# Fitting a helical minibinder to a bacterial glucuronosyltransferase

This site on a bacterial glucuronosyltransferase poses a problem of mixed chemistry. Its helices present nonpolar side chains, while histidines, charged groups and loop backbone lie close by. A binder has to cover the greasy surfaces while compensating the polar groups for the water they lose.

Target sequence: MIFVTVGHELRFDRLIEGLDDWSLATGYQDIFAQVAELGDDGYRPKNFKWQSFLDPDSFKSNFDQADLIVAHAGMGTIITALTLKKPLLIMPRKGSLKETRNDHQIATAEQFSRRTGIYVAKDETELGATLDHLIANPPPKINEAASQFAEPQLIQAIRSFIYNGKPQELT

Starting binder, 63 residues in three helices: MTLRDKLVAVLERQVRRASASGDPQAAQRLREIFEVALVEVRLALEEGDEDYSEEELERYFAE

Predicted starting complex, target first:
């Protein structure tokens, strides 16, 4: 099952339409998409099930059941996928298309493109080939051992990095 | 409030929420918050967009 999420704040028609086109072309329908508020003119998927908003339990359930997450390049989604060790395909929103405030997600996607378990489609023209590859070659689960962080040490490290420009080494 | 002050406030709140959650993945989530936040903070500071509200940054962590 593929779980698709774009967050609850902003729709992402370019991603959802690209996925719908791929689903129609391949017949792959084992998809559930959280798409945010579409209004009158948002893209409504034709070939897979979708919903605008999910309560926290439904969101967690879909995220846990998924073999692949497909999403915008959002910080919260990336953290959750890495935490749950789920393979993640991201496509960044573009500020130039008014899909978000600026081009921050493009920079995010570039930075995480080399992270094990994270895959990037730069735009909707790359979605189909990338999905075909991931379905044919299922990615391994992320298996890195978790480092332990005490809450006060993590807060101190964040403050040090933001104000002083150097991350504190954590053990 | 500067962009740095807003980033600190939002990230400290996310860390406290993750610590308090009782989630069996809490230690892993705190690790990933740190790793991802360092990347995202650097990118946000390089962009220099001082018009971000704390609420916008908070939503970014939720999404």
């Amino acid at each position: 099952m593929i779980f698709v999420t774009v967050g609850h704040e902003l729709r992402f028609d370019r991603l959802i339409e690209g996925l719908d086109d791929w689903s129609l072309a391949t017949g792959y329908q084992d998809i559930f998409a959280q798409v945010a508020e579409l209004g009158d003119d948002g893209y409504r998927p034709k070939n897979f099930k979708w919903q605008s908003f999910l309560d926290p339990d439904s969101f967690k359930s879909n995220f846990d059941q998924a073999d692949l997450i497909v999403a915008h390049a959002g910080m919260g989604t990336i953290i959750t996928a890495l935490t749950l060790k789920k393979p993640l395909l991201i496509m960044p929103r573009k500020g130039s298309l008014k899909e978000t405030r600026n081009d921050h997600q493009i920079a995010t996607a570039e930075q995480f493109s080399r992270r094990t378990g994270i895959y990037v489609a730069k735009d909707e023209t790359e979605l189909g080939a990338t999905l075909d590859h991931l379905i044919a070659n299922p990615p391994p689960k992320i298996n890195e051992a978790a480092s332990q962080f005490a809450e006060p040490q993590l807060i101190q490290a964040i403050r040090s990095f933001i104000y002083n420009g150097k991350p504190q080494e954590l053990t | 409030m500067t962009l740095r002050d807003k980033l600190v406030a939002v990230l400290e709140r996310q860390v406290r929420r993750a610590s308090a959650s009782g989630d069996p993945q809490a230690a892993q989530r705190l690790r990933e918050i740190f790793e991802v936040a360092l990347v995202e903070v650097r990118l946000a500071l390089e962009e220099g967009d001082e018009d971000y509200s704390e609420e916008e940054l908070e939503r970014y962590f939720a999404e």

All structures here are modelled, so every effect on binding is a prediction rather than a measurement. Each variant mutates the binder and is compared with the running best from which it is made.

## Phe61Lys

Phe61Lys appears to impair predicted binding severely. The phenylalanine, in the binder's third helix, rests against target Met75, and the lysine variant has no reliable bound arrangement. A charged side chain is probably a poor substitute for a ring beside methionine. Phe61 stays.

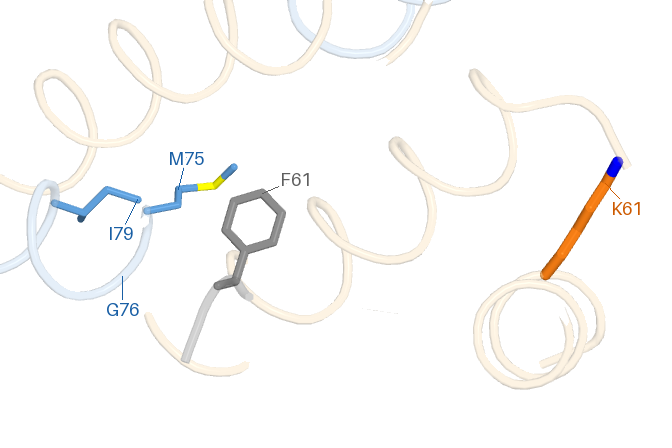
Phe61Lys laid onto the earlier pose, with the old side chain gray, the new one orange, and target Met75, Gly76 and Ile79 blue. Dashes in these pictures mark polar contacts in a single prediction; the text counts only contacts that most of the models share.

## Leu11Val/Arg31Val

The binder is changed by Leu11Val/Arg31Val, and the predicted result is weaker binding. Leu11 in the first helix contacts target Ile158, while Arg31 in the second lies against target Ser147 and Phe149. Valine may be too short at either position, but the variant cannot be placed confidently. Neither mutation is kept.

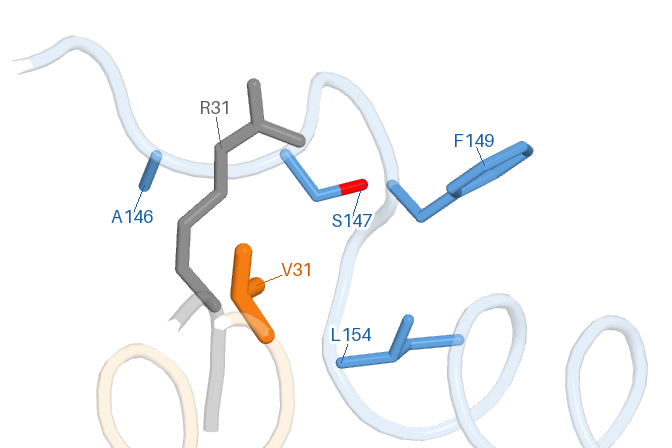
Arg31Val beside target Ala146, Ser147, Phe149 and Leu154.

## Glu40Lys/Tyr52Ser

Put simply, Glu40Lys/Tyr52Ser is predicted to make the binder stick less tightly. Glu40, in the second helix, hydrogen-bonds to target His104 and Thr108. Tyr52, in a loop, lies against target Arg101 and bonds to target Asn102. Lysine cannot accept hydrogen bonds as glutamate does, and serine lacks tyrosine's reach, so either could be responsible. The new pose is uncertain, and the starting design stands.

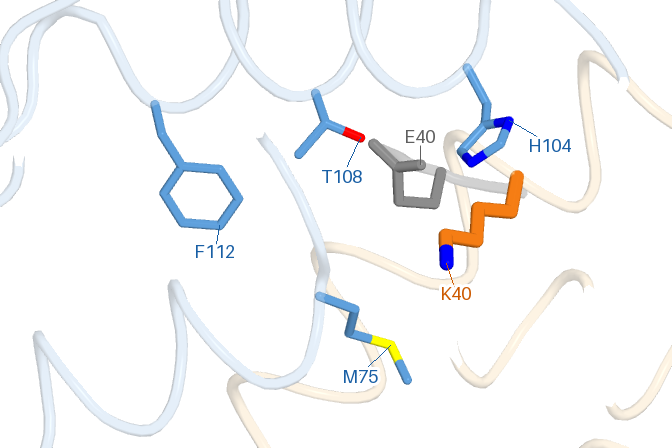
Glu40Lys beside target Met75, His104, Thr108 and Phe112.

## Leu43Ile

The predicted effect of Leu43Ile on binding is favorable. This second-helix position keeps target His104 and Ala107 as partners and trades target Gln111 for Thr108. Branching nearer the backbone may fit this surface better, even though binder Arg42 loses its hydrogen bond to target Gln111. The variant becomes the running best.

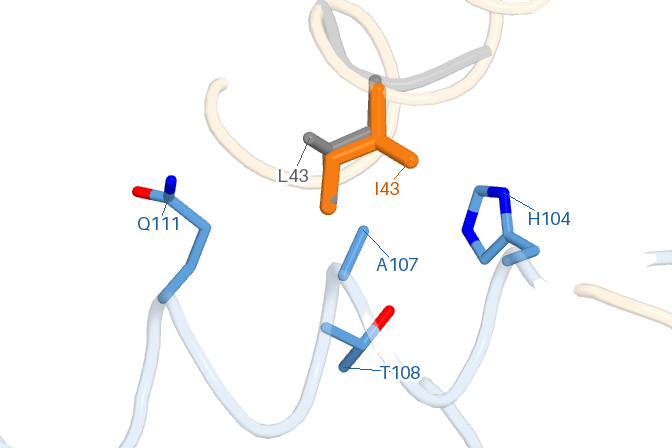
Leu43Ile beside target His104, Ala107, Thr108 and Gln111.

## Asp5Pro/Glu63Lys

After Asp5Pro/Glu63Lys, the binder is expected to bind far more loosely. Asp5 hydrogen-bonds to target Tyr163, and the terminal Glu63 bonds to the backbone of target His8 and, through its own backbone, to target His72 and Thr77. Proline could distort the first helix, and lysine could upset the terminal network. No dependable pose emerges, and both are dropped.

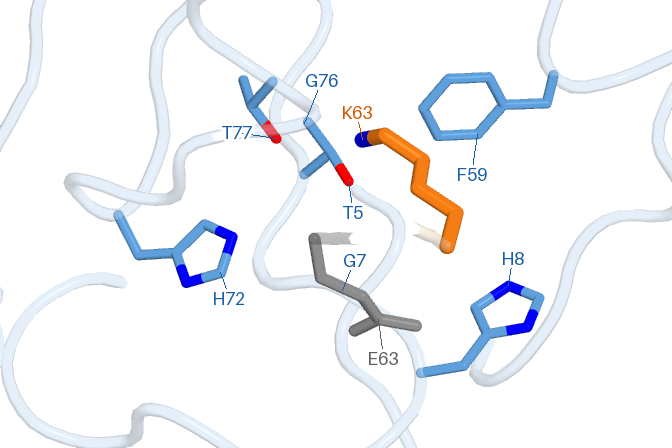
Glu63Lys laid onto the earlier pose, near target Gly7, His8, His72 and Thr77.

## Phe34Tyr/Ala62Ser

Phe34Tyr/Ala62Ser appears to improve modelled binding. In the second helix, the ring still contacts target Leu154 and Ala157, exchanges target Leu170 for Ile158, and adds a hydrogen bond to the backbone of target Gln168. Binder position 62 only grazes target Gly76 before and after. The tyrosine hydroxyl is a plausible contributor, though it is not tested alone. Both mutations carry forward.

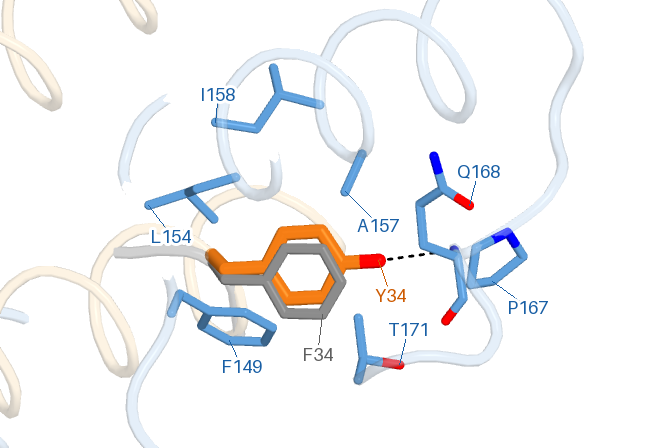
Phe34Tyr beside target Leu154, Ala157, Ile158 and Gln168.

## Leu7Val/Tyr34Gln

With Leu7Val/Tyr34Gln, what follows is a large predicted impairment. Leu7, in the first helix, hardly reaches target Ile162, whereas Tyr34 sits among target Leu154, Ala157 and Ile158. Glutamine probably cannot replace the ring's nonpolar surface, although valine may also weaken the helix. The variant lacks a trustworthy pose and is discarded.

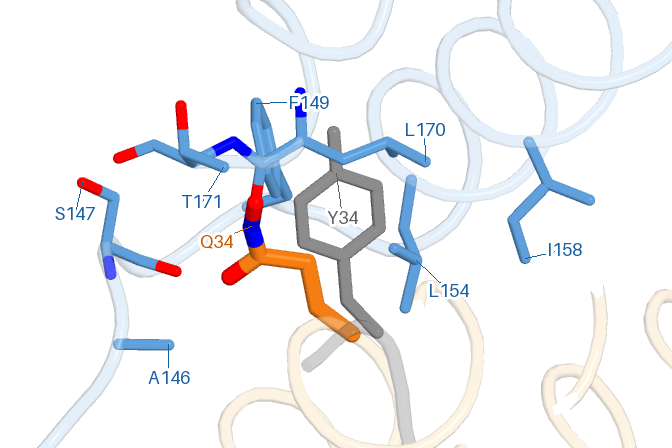
Tyr34Gln beside target Phe149, Leu154, Ile158 and Leu170.

## Ser19Ala/Tyr60Glu

Ser19Ala/Tyr60Glu makes the modelled binder stick more tightly. Ala19 still touches target Glu151 but loses serine's hydrogen bond to it. In the third helix, Tyr60 lies against target Arg101, while Glu60 only skims target Thr100 and Arg101. These contacts do not explain the gain, although alanine's helix preference or glutamate's attraction to arginine might help. Both join the running best.

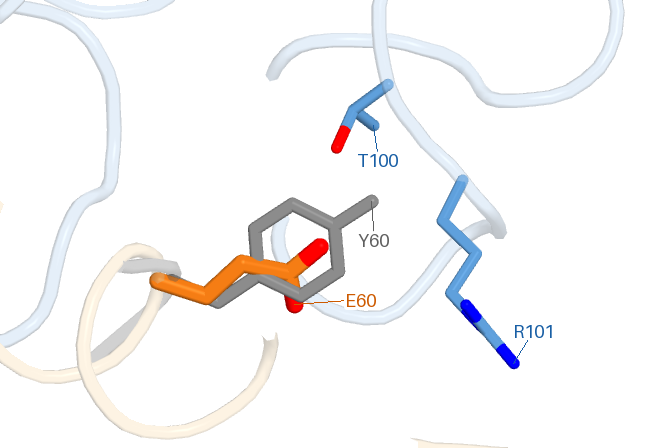
Tyr60Glu beside target Thr100 and Arg101.

## Arg16Tyr/Ile43Gln

The computed effect of Arg16Tyr/Ile43Gln is strongly detrimental. Tyr16, in the first helix, keeps contact with target Ile155 and adds target Glu151. Gln43 keeps target Ala107 and hydrogen-bonds to target Thr108, but gives up packing against that threonine and target His104. The new bond may not repay the lost nonpolar fit, though the tyrosine could share the blame. Neither is retained.

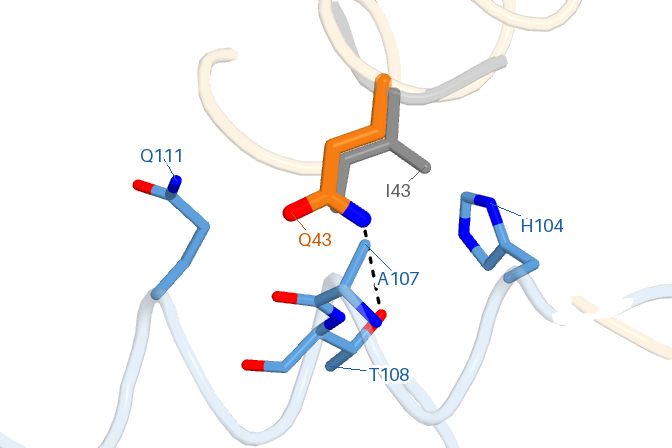
Ile43Gln beside target His104, Ala107, Thr108 and Gln111.

## Gln25Asn/Ala44Phe/Glu63Gln

After Gln25Asn/Ala44Phe/Glu63Gln, the binder is predicted to bind more tightly. Loop residue Asn25 settles against target Leu84, which glutamine only brushes. In the second helix, Ala44 scarcely reaches target His104, whereas Phe44 covers both it and target Met75. Gln63 keeps the hydrogen bonds to target His8, His72 and Thr77, losing contact with target Glu9 but also removing a like charge beside it. Added packing and reduced repulsion may both contribute. All three carry forward.

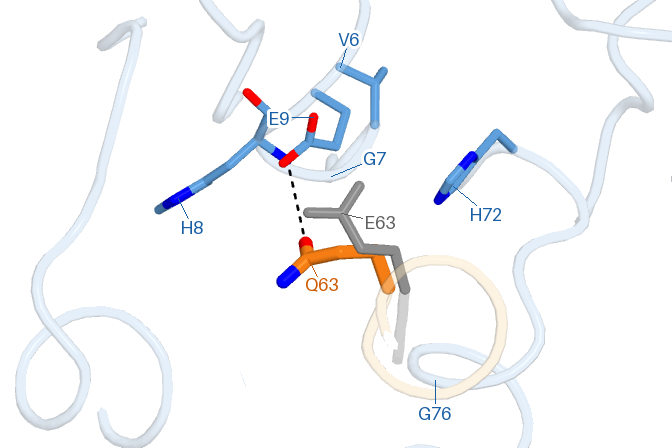
Glu63Gln beside target Gly7, His8, Glu9 and His72.

## Glu12Tyr/Glu40Trp/Arg59His

Glu12Tyr/Glu40Trp/Arg59His appears to weaken predicted binding greatly. Tyr12 loses the salt bridge to target Arg159, and His59 replaces the salt bridge to target Glu9 with a hydrogen bond. Trp40 still touches target Met75 but forfeits the bonds to target His104 and Thr108. Any of these polar losses, one in each binder helix, could matter. The running best is unchanged.

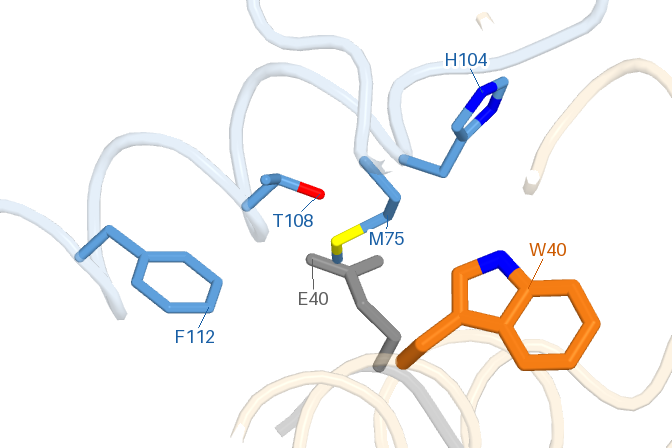
Glu40Trp beside target Met75, His104, Thr108 and Phe112.

## Asp5Ala/Glu35Asp

The binder is changed by Asp5Ala/Glu35Asp, with essentially no net effect predicted. Ala5 loses the hydrogen bond to target Tyr163, and position 35 in the second helix stays at the fringe of target Arg115. That bond seems dispensable, unless the mutations offset each other. Neither is adopted.

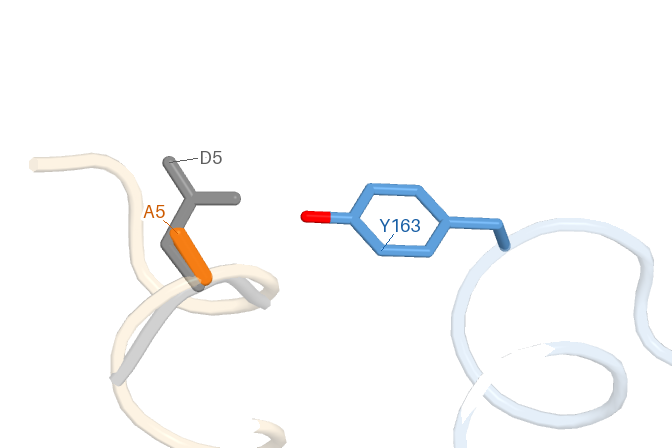
Asp5Ala beside target Tyr163.

## Ile43His/Phe61Gln

Put simply, Ile43His/Phe61Gln is expected to make the binder stick far less tightly. Ile43 contacts target His104 and Ala107, and Phe61 contacts target Met75. No convincing pose is found for their replacements, but the result agrees with earlier variants that put polar groups at these positions. Both mutations are dropped.

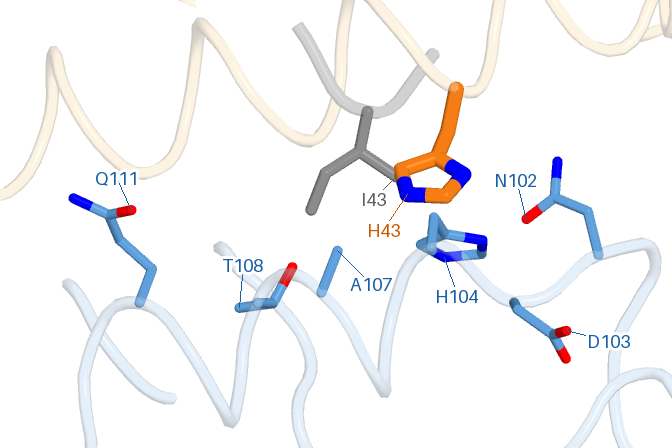
Ile43His beside target His104, Ala107, Thr108 and Gln111.

## Gln63Phe

The predicted effect of Gln63Phe is severely detrimental. The binder's last residue abandons its hydrogen bonds to target His8, His72 and Thr77 and lies against target Met75 and Ile79 instead. Binder Arg29 also loses its bond to target Thr80. The ring seems to draw the terminus away from a polar anchor that new packing cannot replace. Gln63 stays.

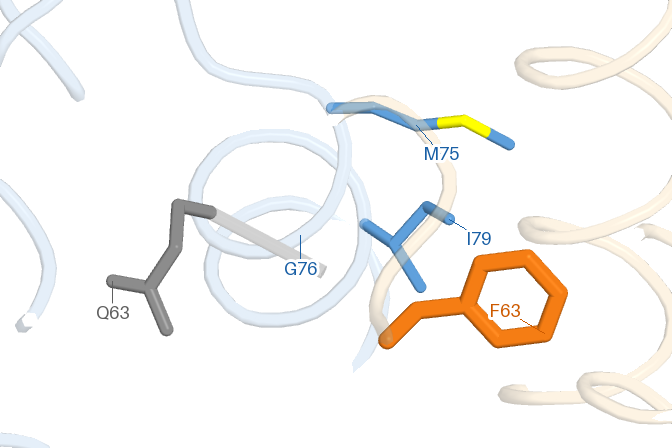
Gln63Phe with the old binder laid onto the new pose, beside target Met75, Gly76 and Ile79.

## Leu11Tyr/Glu40Ser

After Leu11Tyr/Glu40Ser, modelled binding is much looser. Tyr11 retains contact with target Ile158. Ser40 touches target Met75 without bonding to target His104 or Thr108, and binder Glu47 also loses its bond to that histidine. Serine is probably too short for this network, although tyrosine's bulk may contribute. The variant is set aside.

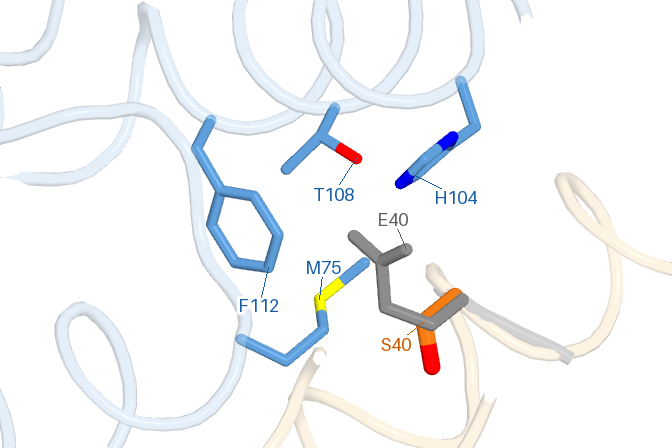
Glu40Ser beside target Met75, His104, Thr108 and Phe112.

## Tyr34Glu

Tyr34Glu appears to impair computed binding sharply. Glutamate touches target Phe149 and Leu154 but loses target Ala157, Ile158 and Leu170, along with the bond to target Gln168. This single mutation suggests that the nonpolar patch needs a ring's broad surface and accommodates charge poorly. Tyr34 stays.

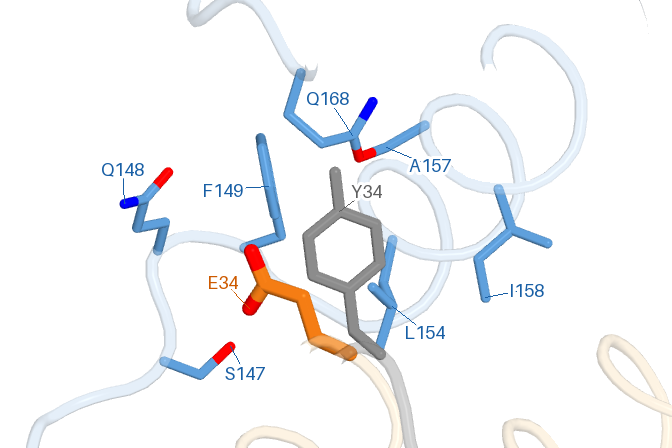
Tyr34Glu beside target Phe149, Leu154, Ala157, Ile158 and Gln168.

## The resulting design and what the target wants

The overall best carries Ser19Ala/Gln25Asn/Phe34Tyr/Leu43Ile/Ala44Phe/Tyr60Glu/Ala62Ser/Glu63Gln. It is predicted to bind far better than the start, with a confidently modelled interface.

Final sequence: MTLRDKLVAVLERQVRRAAASGDPNAAQRLREIYEVALVEVRIFLEEGDEDYSEEELEREFSQ

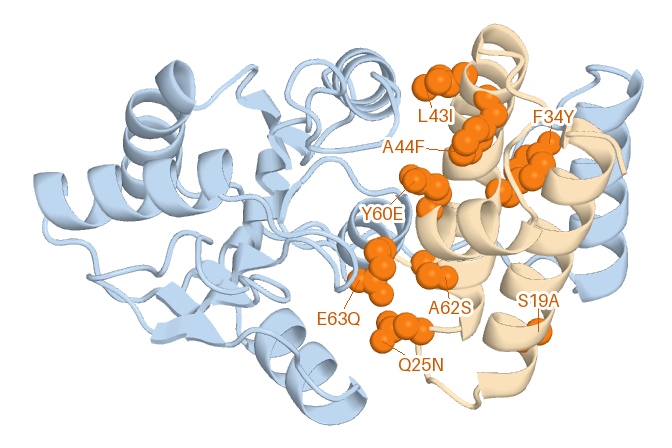
The final complex, with the target pale blue, the binder pale orange, and side chains that differ from the start as orange spheres.

The predictions favor an aromatic residue at binder position 34 against target Leu154 and Ala157, with tyrosine also reaching the target backbone. They favor isoleucine at 43 against target His104 and Ala107, and phenylalanine at 61 against target Met75. Binder Phe44 extends this cover, though its benefit is seen only in combination.

Among polar contacts, they favor glutamate at binder position 40 for target His104 and Thr108, an inference drawn entirely from combined mutations. At 63 they favor a residue such as glutamine, which preserves the terminal hydrogen bonds without putting an acidic side chain beside target Glu9. The changes to avoid are those the models disfavor: replacing the ring or branched side chain at 34, 43 or 61 with a charged or strongly polar one, removing the carboxylate at 40, or putting a greasy ring at 63.